Mutations in a minibinder against a Chloroflexota VapC family toxin

A tryptophan on a strand of the target is the most distinctive residue of this site, offering a broad ring amid serines and acidic side chains. The target is a type II toxin-antitoxin system VapC family toxin from a Chloroflexota bacterium, possibly a single domain of it. The 75-residue binder meets it with two helices. All structures and binding outcomes here are predicted, not measured.

Target sequence: MDEQIARAVSISFDTSALIYYLEKIQPYRAWLEPVIESMVAGRRWAFLSVIAEAELLVLPMRQGNREALDRLESLLTHSSITIVSLDRELAANAASFRARLNVSLMDAIIVATAVASGCDALIGNDRTCARRVTDIPYVYLDEVVGERPA

Starting binder: SEREEYERKLRELRVMIRTLEQTQEQLEEKMERARRKGGPNAEEDIEFYSDRYDFIEKLVERAKRKIAEIERAMQ

The predicted pose of the binder on its target:
């Protein structure tokens, strides 16, 4: 397990990381499994942007997939997970991240939320964020699952 | 500029404190709900939420100390 995540007590995820876990996308699911298990066991705590929750809900809602919606509800209401609202002041911080780093607004909201929540790390799979975000340790999934850049 | 970087950090720290305090409010509500509902896991849940509350309190205090440090550096 990556050394940054081994010591992290509070973490956040981008939407891709959560999708990889929920849809069992390998090799990401195998790497994420012990992280999620530690959260369920109460050894780690996750802070998620309400925007990531919204993104996760779109497809199951479009499909009317009650089973998928129930599974999401169970995960997102877990006692080790806090859903963080997006108010005007947090949105202004996201705008600052986007202006400084030229990342997408969605990525900026996720980064700003993790920083504002005091997270030890943000787990994600966006290469631009991995290169440009320095305000919080960014655990880049493509790098940690054994893939190496050329 | 150095002053602009300090001001940006101060804004970020103030948002962090407010966000963390909002999380503490949610934890208090969860503890109250667990007390009213009861059940076989109520005491364990309350202790879990209380431990999280205390952890966040330490983060808030650290952020407040960092604000004071930056404000002194700007004098």

Each variant is compared with its parent, the best design up to that point.

1. Arg52Trp and Phe55Asp alter binder helix 2, where Arg52 hydrogen-bonds to the target's Gly42 backbone and lies against Trp45, and Phe55 rests on Val9. Under these mutations, the predicted interface becomes much weaker. No reliable pose emerges. Losing the hydrogen bond or placing a charge beside nonpolar Val9 could be responsible.

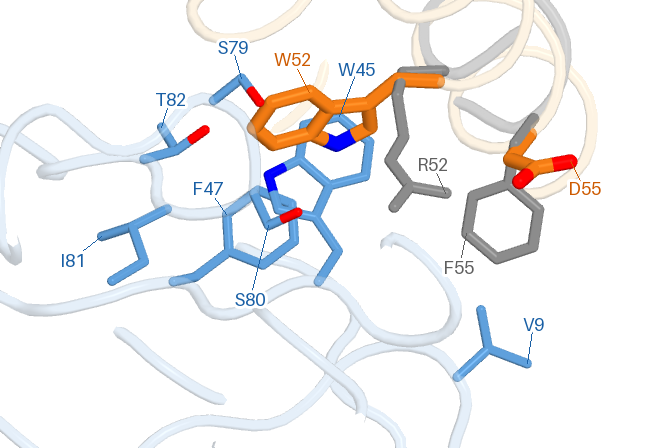
Arg52Trp and Phe55Asp overlaid on the parent's pose near target Val9 and Trp45, with old side chains gray, new ones orange and target residues blue. Only one of the repeated predictions is pictured each time, with dashes for its possible hydrogen bonds; the text follows the consensus of the predictions, so the two can differ.

2. Glu12Gly and Leu27Ile change helix 1, where Glu12 sits near the target's like-charged Asp135 and Leu27 contacts Trp45. Introduced together, they severely impair predicted binding. The model cannot place the binder with confidence. Glycine removes a repulsion but may loosen the helix, as may the β-branched isoleucine.

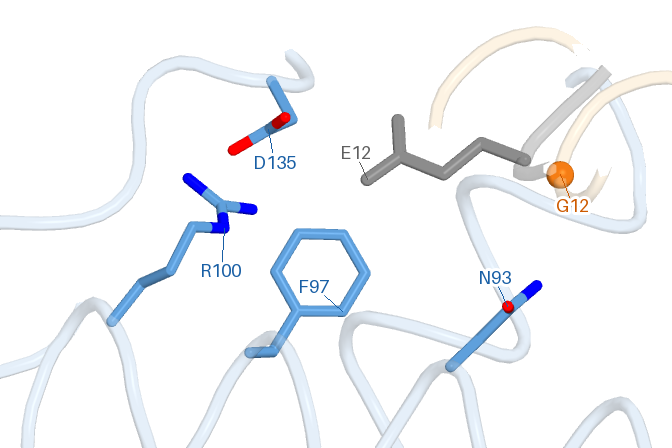
Glu12Gly near target Arg100 and Asp135.

3. Arg8Ala and Glu12Trp replace helix 1 residues facing the target's Asp135. Arg8 forms a salt bridge with it and leans on Arg100, while Glu12 shares its charge. The variant is predicted to be a far weaker binder than the parent. Its position is uncertain, perhaps because alanine cannot form the bridge or tryptophan is too bulky.

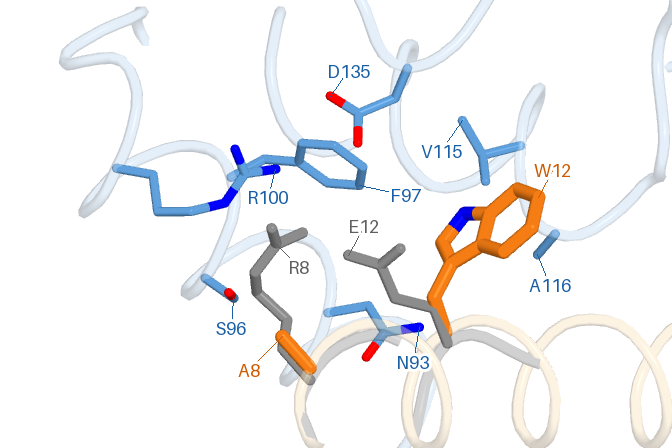
Arg8Ala and Glu12Trp overlaid on the parent's pose near target Arg100 and Asp135.

4. Glu12Arg reverses the charge near target Asp135, and Arg18Lys shortens a helix 1 residue that forms salt bridges with target Asp87 and Glu89. As a result, much predicted affinity is lost. No dependable pose remains, although both new charges seem suitable. Arginine at 12 might be repelled by the target's nearby Arg100.

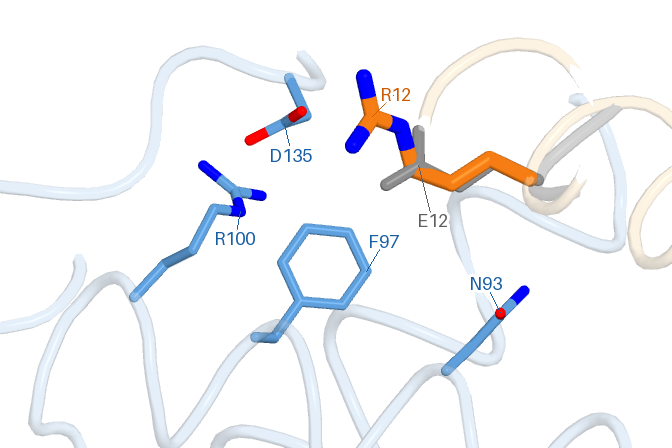
Glu12Arg overlaid on the parent's pose near target Arg100 and Asp135.

5. Arg18Leu and Leu27Thr replace the binder's partner for target Asp87 and Glu89, and a leucine touching Trp45. Under this pair, the modelled interface becomes far weaker. The binder has no convincing placement. Leucine cannot pair with the acids, a plausible cause, though threonine also offers less nonpolar surface.

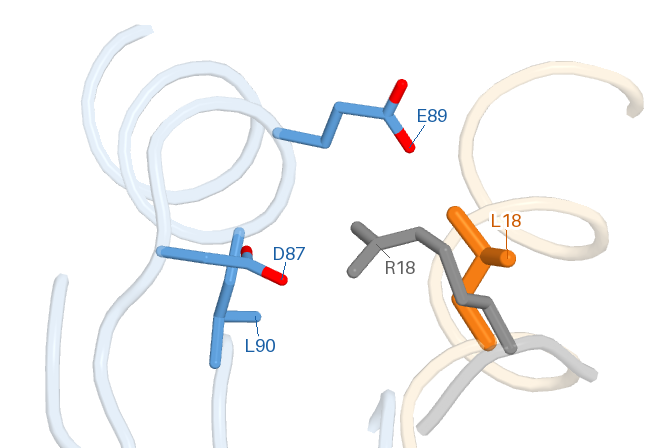
Arg18Leu overlaid on the parent's pose near target Asp87, Glu89 and Leu90.

6. Leu20Phe and Gln26His lie in helix 1, where Leu20 rests on target Ser117 and Gln26 grazes Thr82 and Ile83. In this binder, they greatly impair computed binding. The complex is not reliably modelled. A rigid ring may fit poorly against the target helix carrying Ser117, but histidine could also contribute.

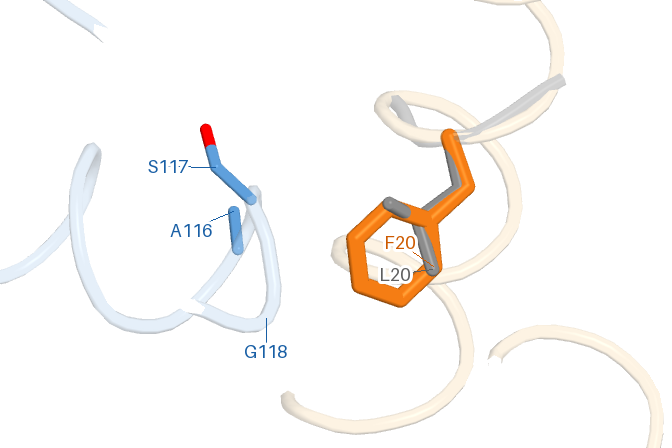
Leu20Phe overlaid on the parent's pose near target Ala116, Ser117 and Gly118.

7. Arg18Lys and Arg52Gln replace the arginine bridging target Asp87 and Glu89 and the one touching Trp45 and the Gly42 backbone. This variant is predicted to be the stronger binder and becomes the parent. Lys18 keeps the salt bridges, and Gln52 stays on Trp45 without the backbone bond. Binder Met16 and Phe48 reach target Gly118 and Ser80, respectively, while Thr23, Leu27 and Ile56 leave Trp45. The shorter side chains may let the helices settle differently. Lysine at 18 is evidently tolerable here, casting suspicion on Glu12Arg in variant 4.

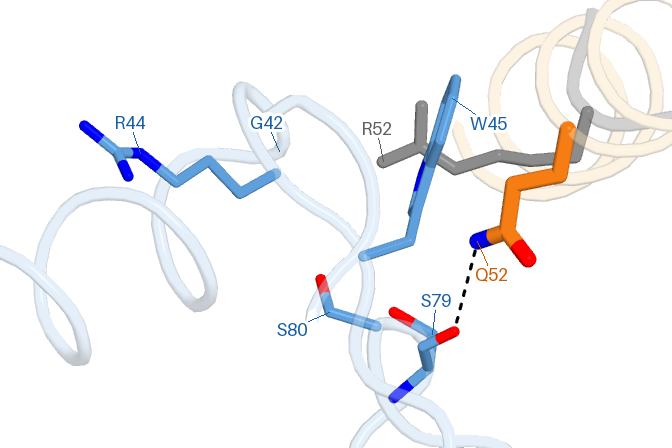
Arg52Gln near target Gly42, Trp45 and Ser79.

8. Glu12Tyr and Leu20Phe put rings in place of the glutamate near target Asp135 and the leucine on Ser117. As a result, predicted affinity falls sharply. No trustworthy pose is found. Both variants containing Phe20 fare badly, as do both with an aromatic residue at 12, so either ring could be at fault.

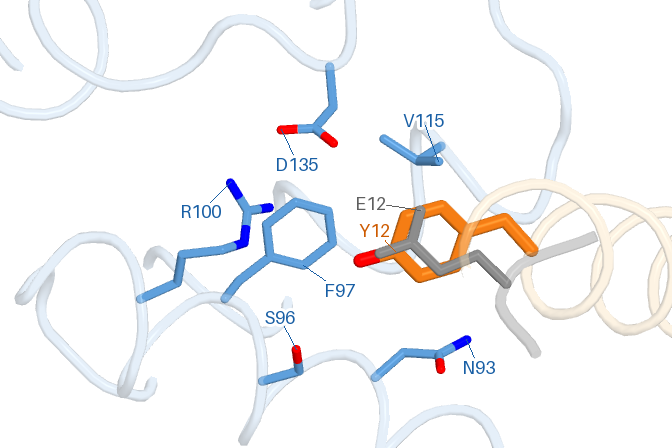
Glu12Tyr near target Phe97, Arg100 and Asp135.

9. Asp51Ser and Ile56Met change helix 2, where Asp51 brushes target Trp45 and Ile56 now contacts Phe47. Under these mutations, the predicted interface becomes weaker. Both new residues keep the same partners, so the contacts do not explain the decline. Flexible methionine may fit Phe47 less snugly than isoleucine.

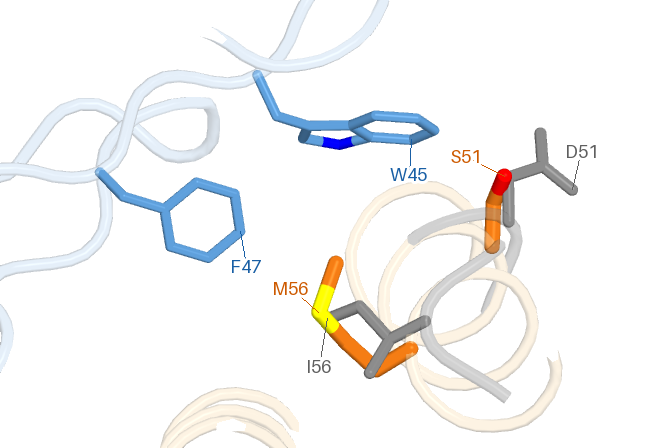
Asp51Ser and Ile56Met near target Trp45 and Phe47.

10. Leu20Gln and Thr23Ile alter helix 1 residues lying against target Ser117 and Thr82, respectively. Introduced together, they improve predicted binding and are carried forward. Gln20 retains Ser117 and hydrogen-bonds to the Ala116 backbone, while Ile23 nestles against Phe47, Val84 and Ser117. Binder Gln26 and Lys30 gain bonds to the backbone of target Ile83 and Ile81, though some packing elsewhere lapses. The gain probably reflects an amide meeting an available backbone group and a nonpolar side chain covering a nonpolar patch, in unknown shares.

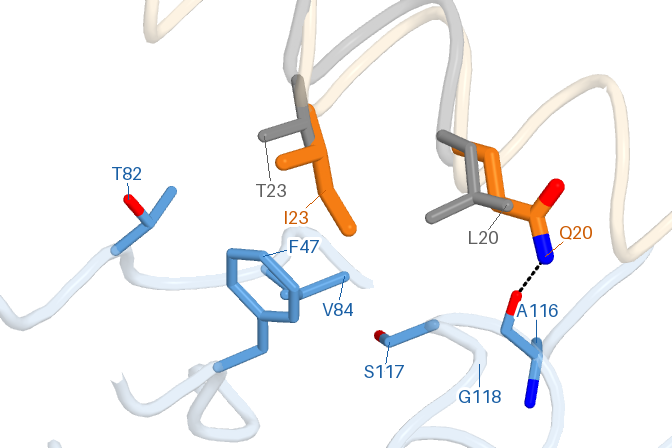
Leu20Gln and Thr23Ile near target Phe47, Val84, Ala116 and Ser117.

11. Phe48Asn and Phe55Tyr change helix 2, where Phe48 covers target Gly42, Trp45, Ser79 and Ser80, and Phe55 touches Ser10 and Trp45. The variant is computed to be the stronger binder and becomes the parent. Asn48 hydrogen-bonds to Trp45, Ser79 and Ser80. Tyr55 lies against Val9, Ser10 and Trp45 and bonds to Ser10. Binder Gln22 and Asp45 gain bonds to target Asp87 and Ser79, respectively, while Gln26 and Lys30 release Thr82. Both mutations plausibly satisfy polar groups that phenylalanine could only cover.

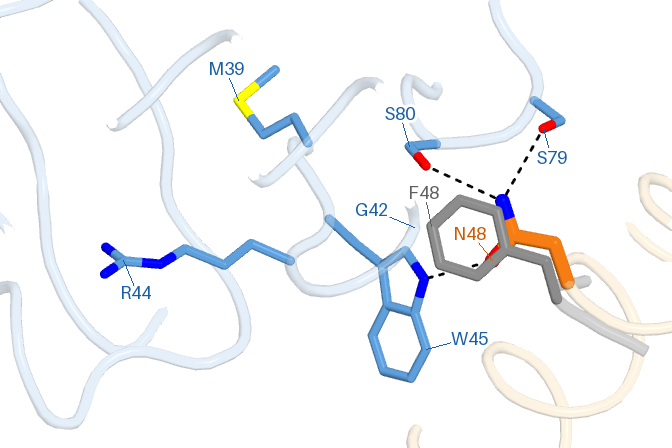
Phe48Asn near target Trp45, Ser79 and Ser80.

12. Leu27Phe enlarges a helix 1 residue that skims target Thr82, and Asp45Asn neutralizes a helix 2 residue hydrogen-bonded to Ser79. Predicted affinity is neither appreciably gained nor lost, and the parent stays. Asn45 keeps the bond, suggesting that the charge is dispensable. Phe27 reaches target Phe47, but binder Lys30 loses its bond to the Ile81 backbone, which may offset the new packing.

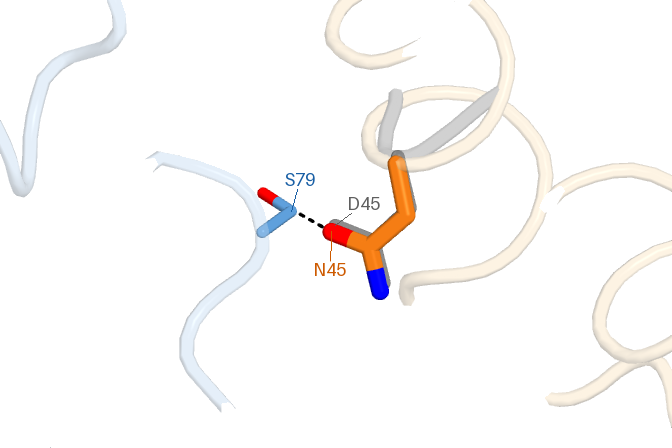
Asp45Asn near target Ser79.

13. Glu12Lys reverses the charge beside target Asp135, and Asn48Tyr replaces the amide bonded to Trp45, Ser79 and Ser80. Under these mutations, the modelled interface becomes weaker. Lys12 does form a salt bridge with Asp135. Tyr48 bonds to the backbone of target Met39 and Arg44 but merely lies against the asparagine's former partners. Binder Gln22 and Asp45 lose their hydrogen bonds, while Lys30 and Tyr55 gain others. Disrupting the network around Ser79 may cost more than the additions return, though Lys12 could share the blame.

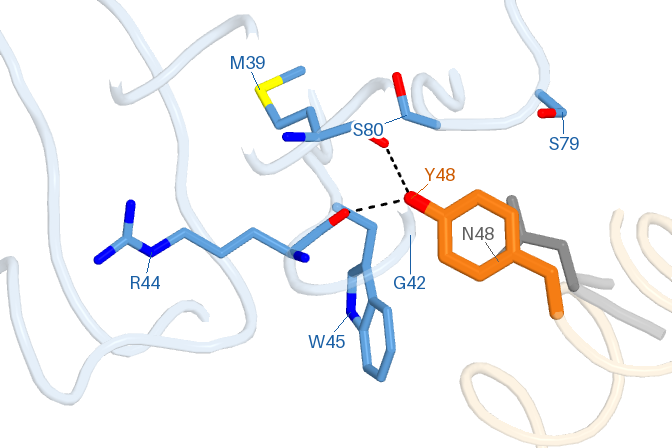
Asn48Tyr near target Met39, Arg44, Trp45, Ser79 and Ser80.

14. Tyr49Phe and Asp51Asn modify helix 2 residues resting on target Ser79 and Trp45, respectively. When introduced, they have essentially no effect on predicted binding and are not kept. Both contacts persist, suggesting that neither the hydroxyl nor the charge matters much.

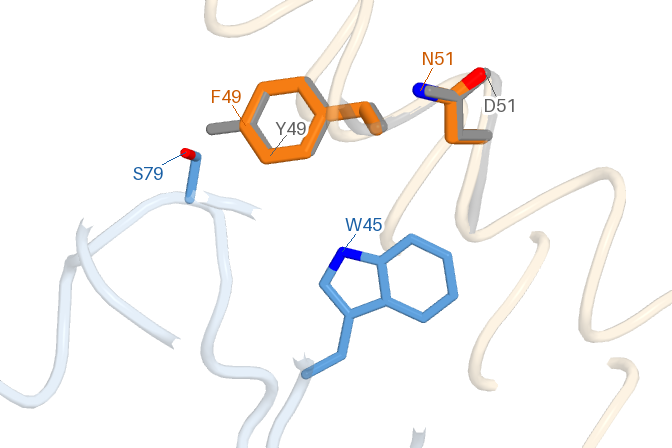
Tyr49Phe and Asp51Asn near target Trp45 and Ser79.

15. Leu27Phe and Glu32Ala change helix 1, where Leu27 lightly touches target Thr82 and Glu32 has no persistent partner. The variant is predicted to bind about as well as the parent, which stays. Ala32 makes no lasting contact either. Phe27 again meets target Phe47 while Lys30 loses the Ile81 backbone, so this trade probably comes from Leu27Phe, the mutation shared with variant 12.

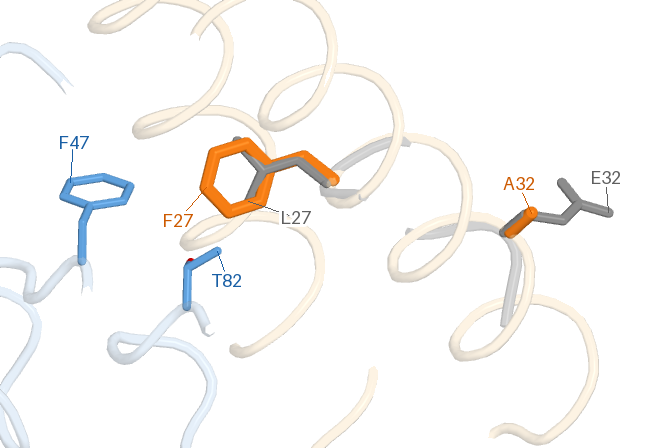
Leu27Phe and Glu32Ala, with target Phe47 and Thr82.

16. Arg33Glu reverses a helix 1 charge with no stable target contact, and Asp51Ala trims a helix 2 residue lying on target Trp45. As a result, predicted affinity is about unchanged, and the parent stays. Ala51 still touches Trp45, and Glu33 remains unengaged. Tolerance of both alanine and asparagine at 51 hints that Ile56Met caused the decline in variant 9.

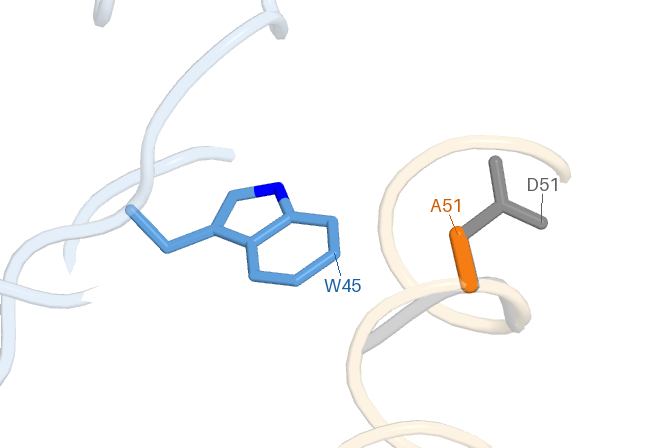
Asp51Ala near target Trp45.

The best design is variant 11, carrying Arg18Lys, Leu20Gln, Thr23Ile, Phe48Asn, Arg52Gln and Phe55Tyr. It is predicted to bind far better than the starting design, with a confidently modelled interface.

Final binder: SEREEYERKLRELRVMIKTQEQIQEQLEEKMERARRKGGPNAEEDIENYSDQYDYIEKLVERAKRKIAEIERAMQ

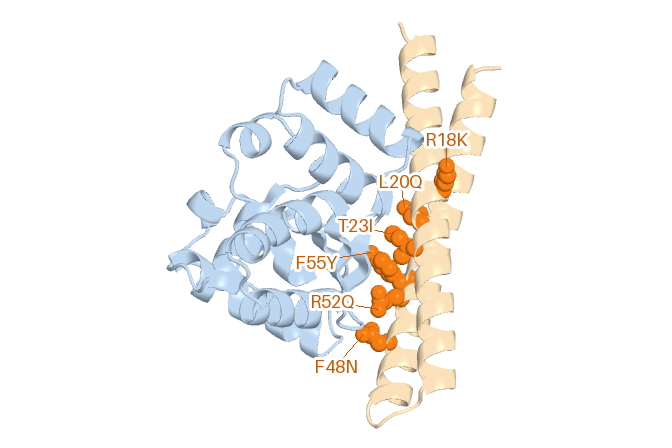
The final complex, with the target pale blue, the binder pale orange and side chains that differ from the start as orange spheres.

On binder helix 1, the predictions favor a positive residue at 18 for target Asp87 and Glu89, glutamine at 20 for the Ala116 backbone, and isoleucine at 23 for Phe47 and Val84. Binder Val15, Met16 and Thr19 add packing, while Gln26 and Lys30 bond to the backbone of the target's Ile81–Ile83 strand. On helix 2, they favor surrounding target Trp45 with side chains that can hydrogen-bond: asparagine at 48 and glutamine at 52 toward the Ser79 loop, and tyrosine at 55 toward Ser10. Isoleucine at 56 appears to suit Phe47. Binder positions 32, 33, 49 and 51 seem more permissive.

The predictions argue against aromatic residues at 12 or 20, tyrosine at 48, tryptophan at 52, aspartate at 55, and removing the positive charge at 8 or 18. No replacement of Glu12 appears in an improved variant, despite its like-charged neighbour on the target. Because every variant carries two mutations, these preferences for individual positions remain inferences.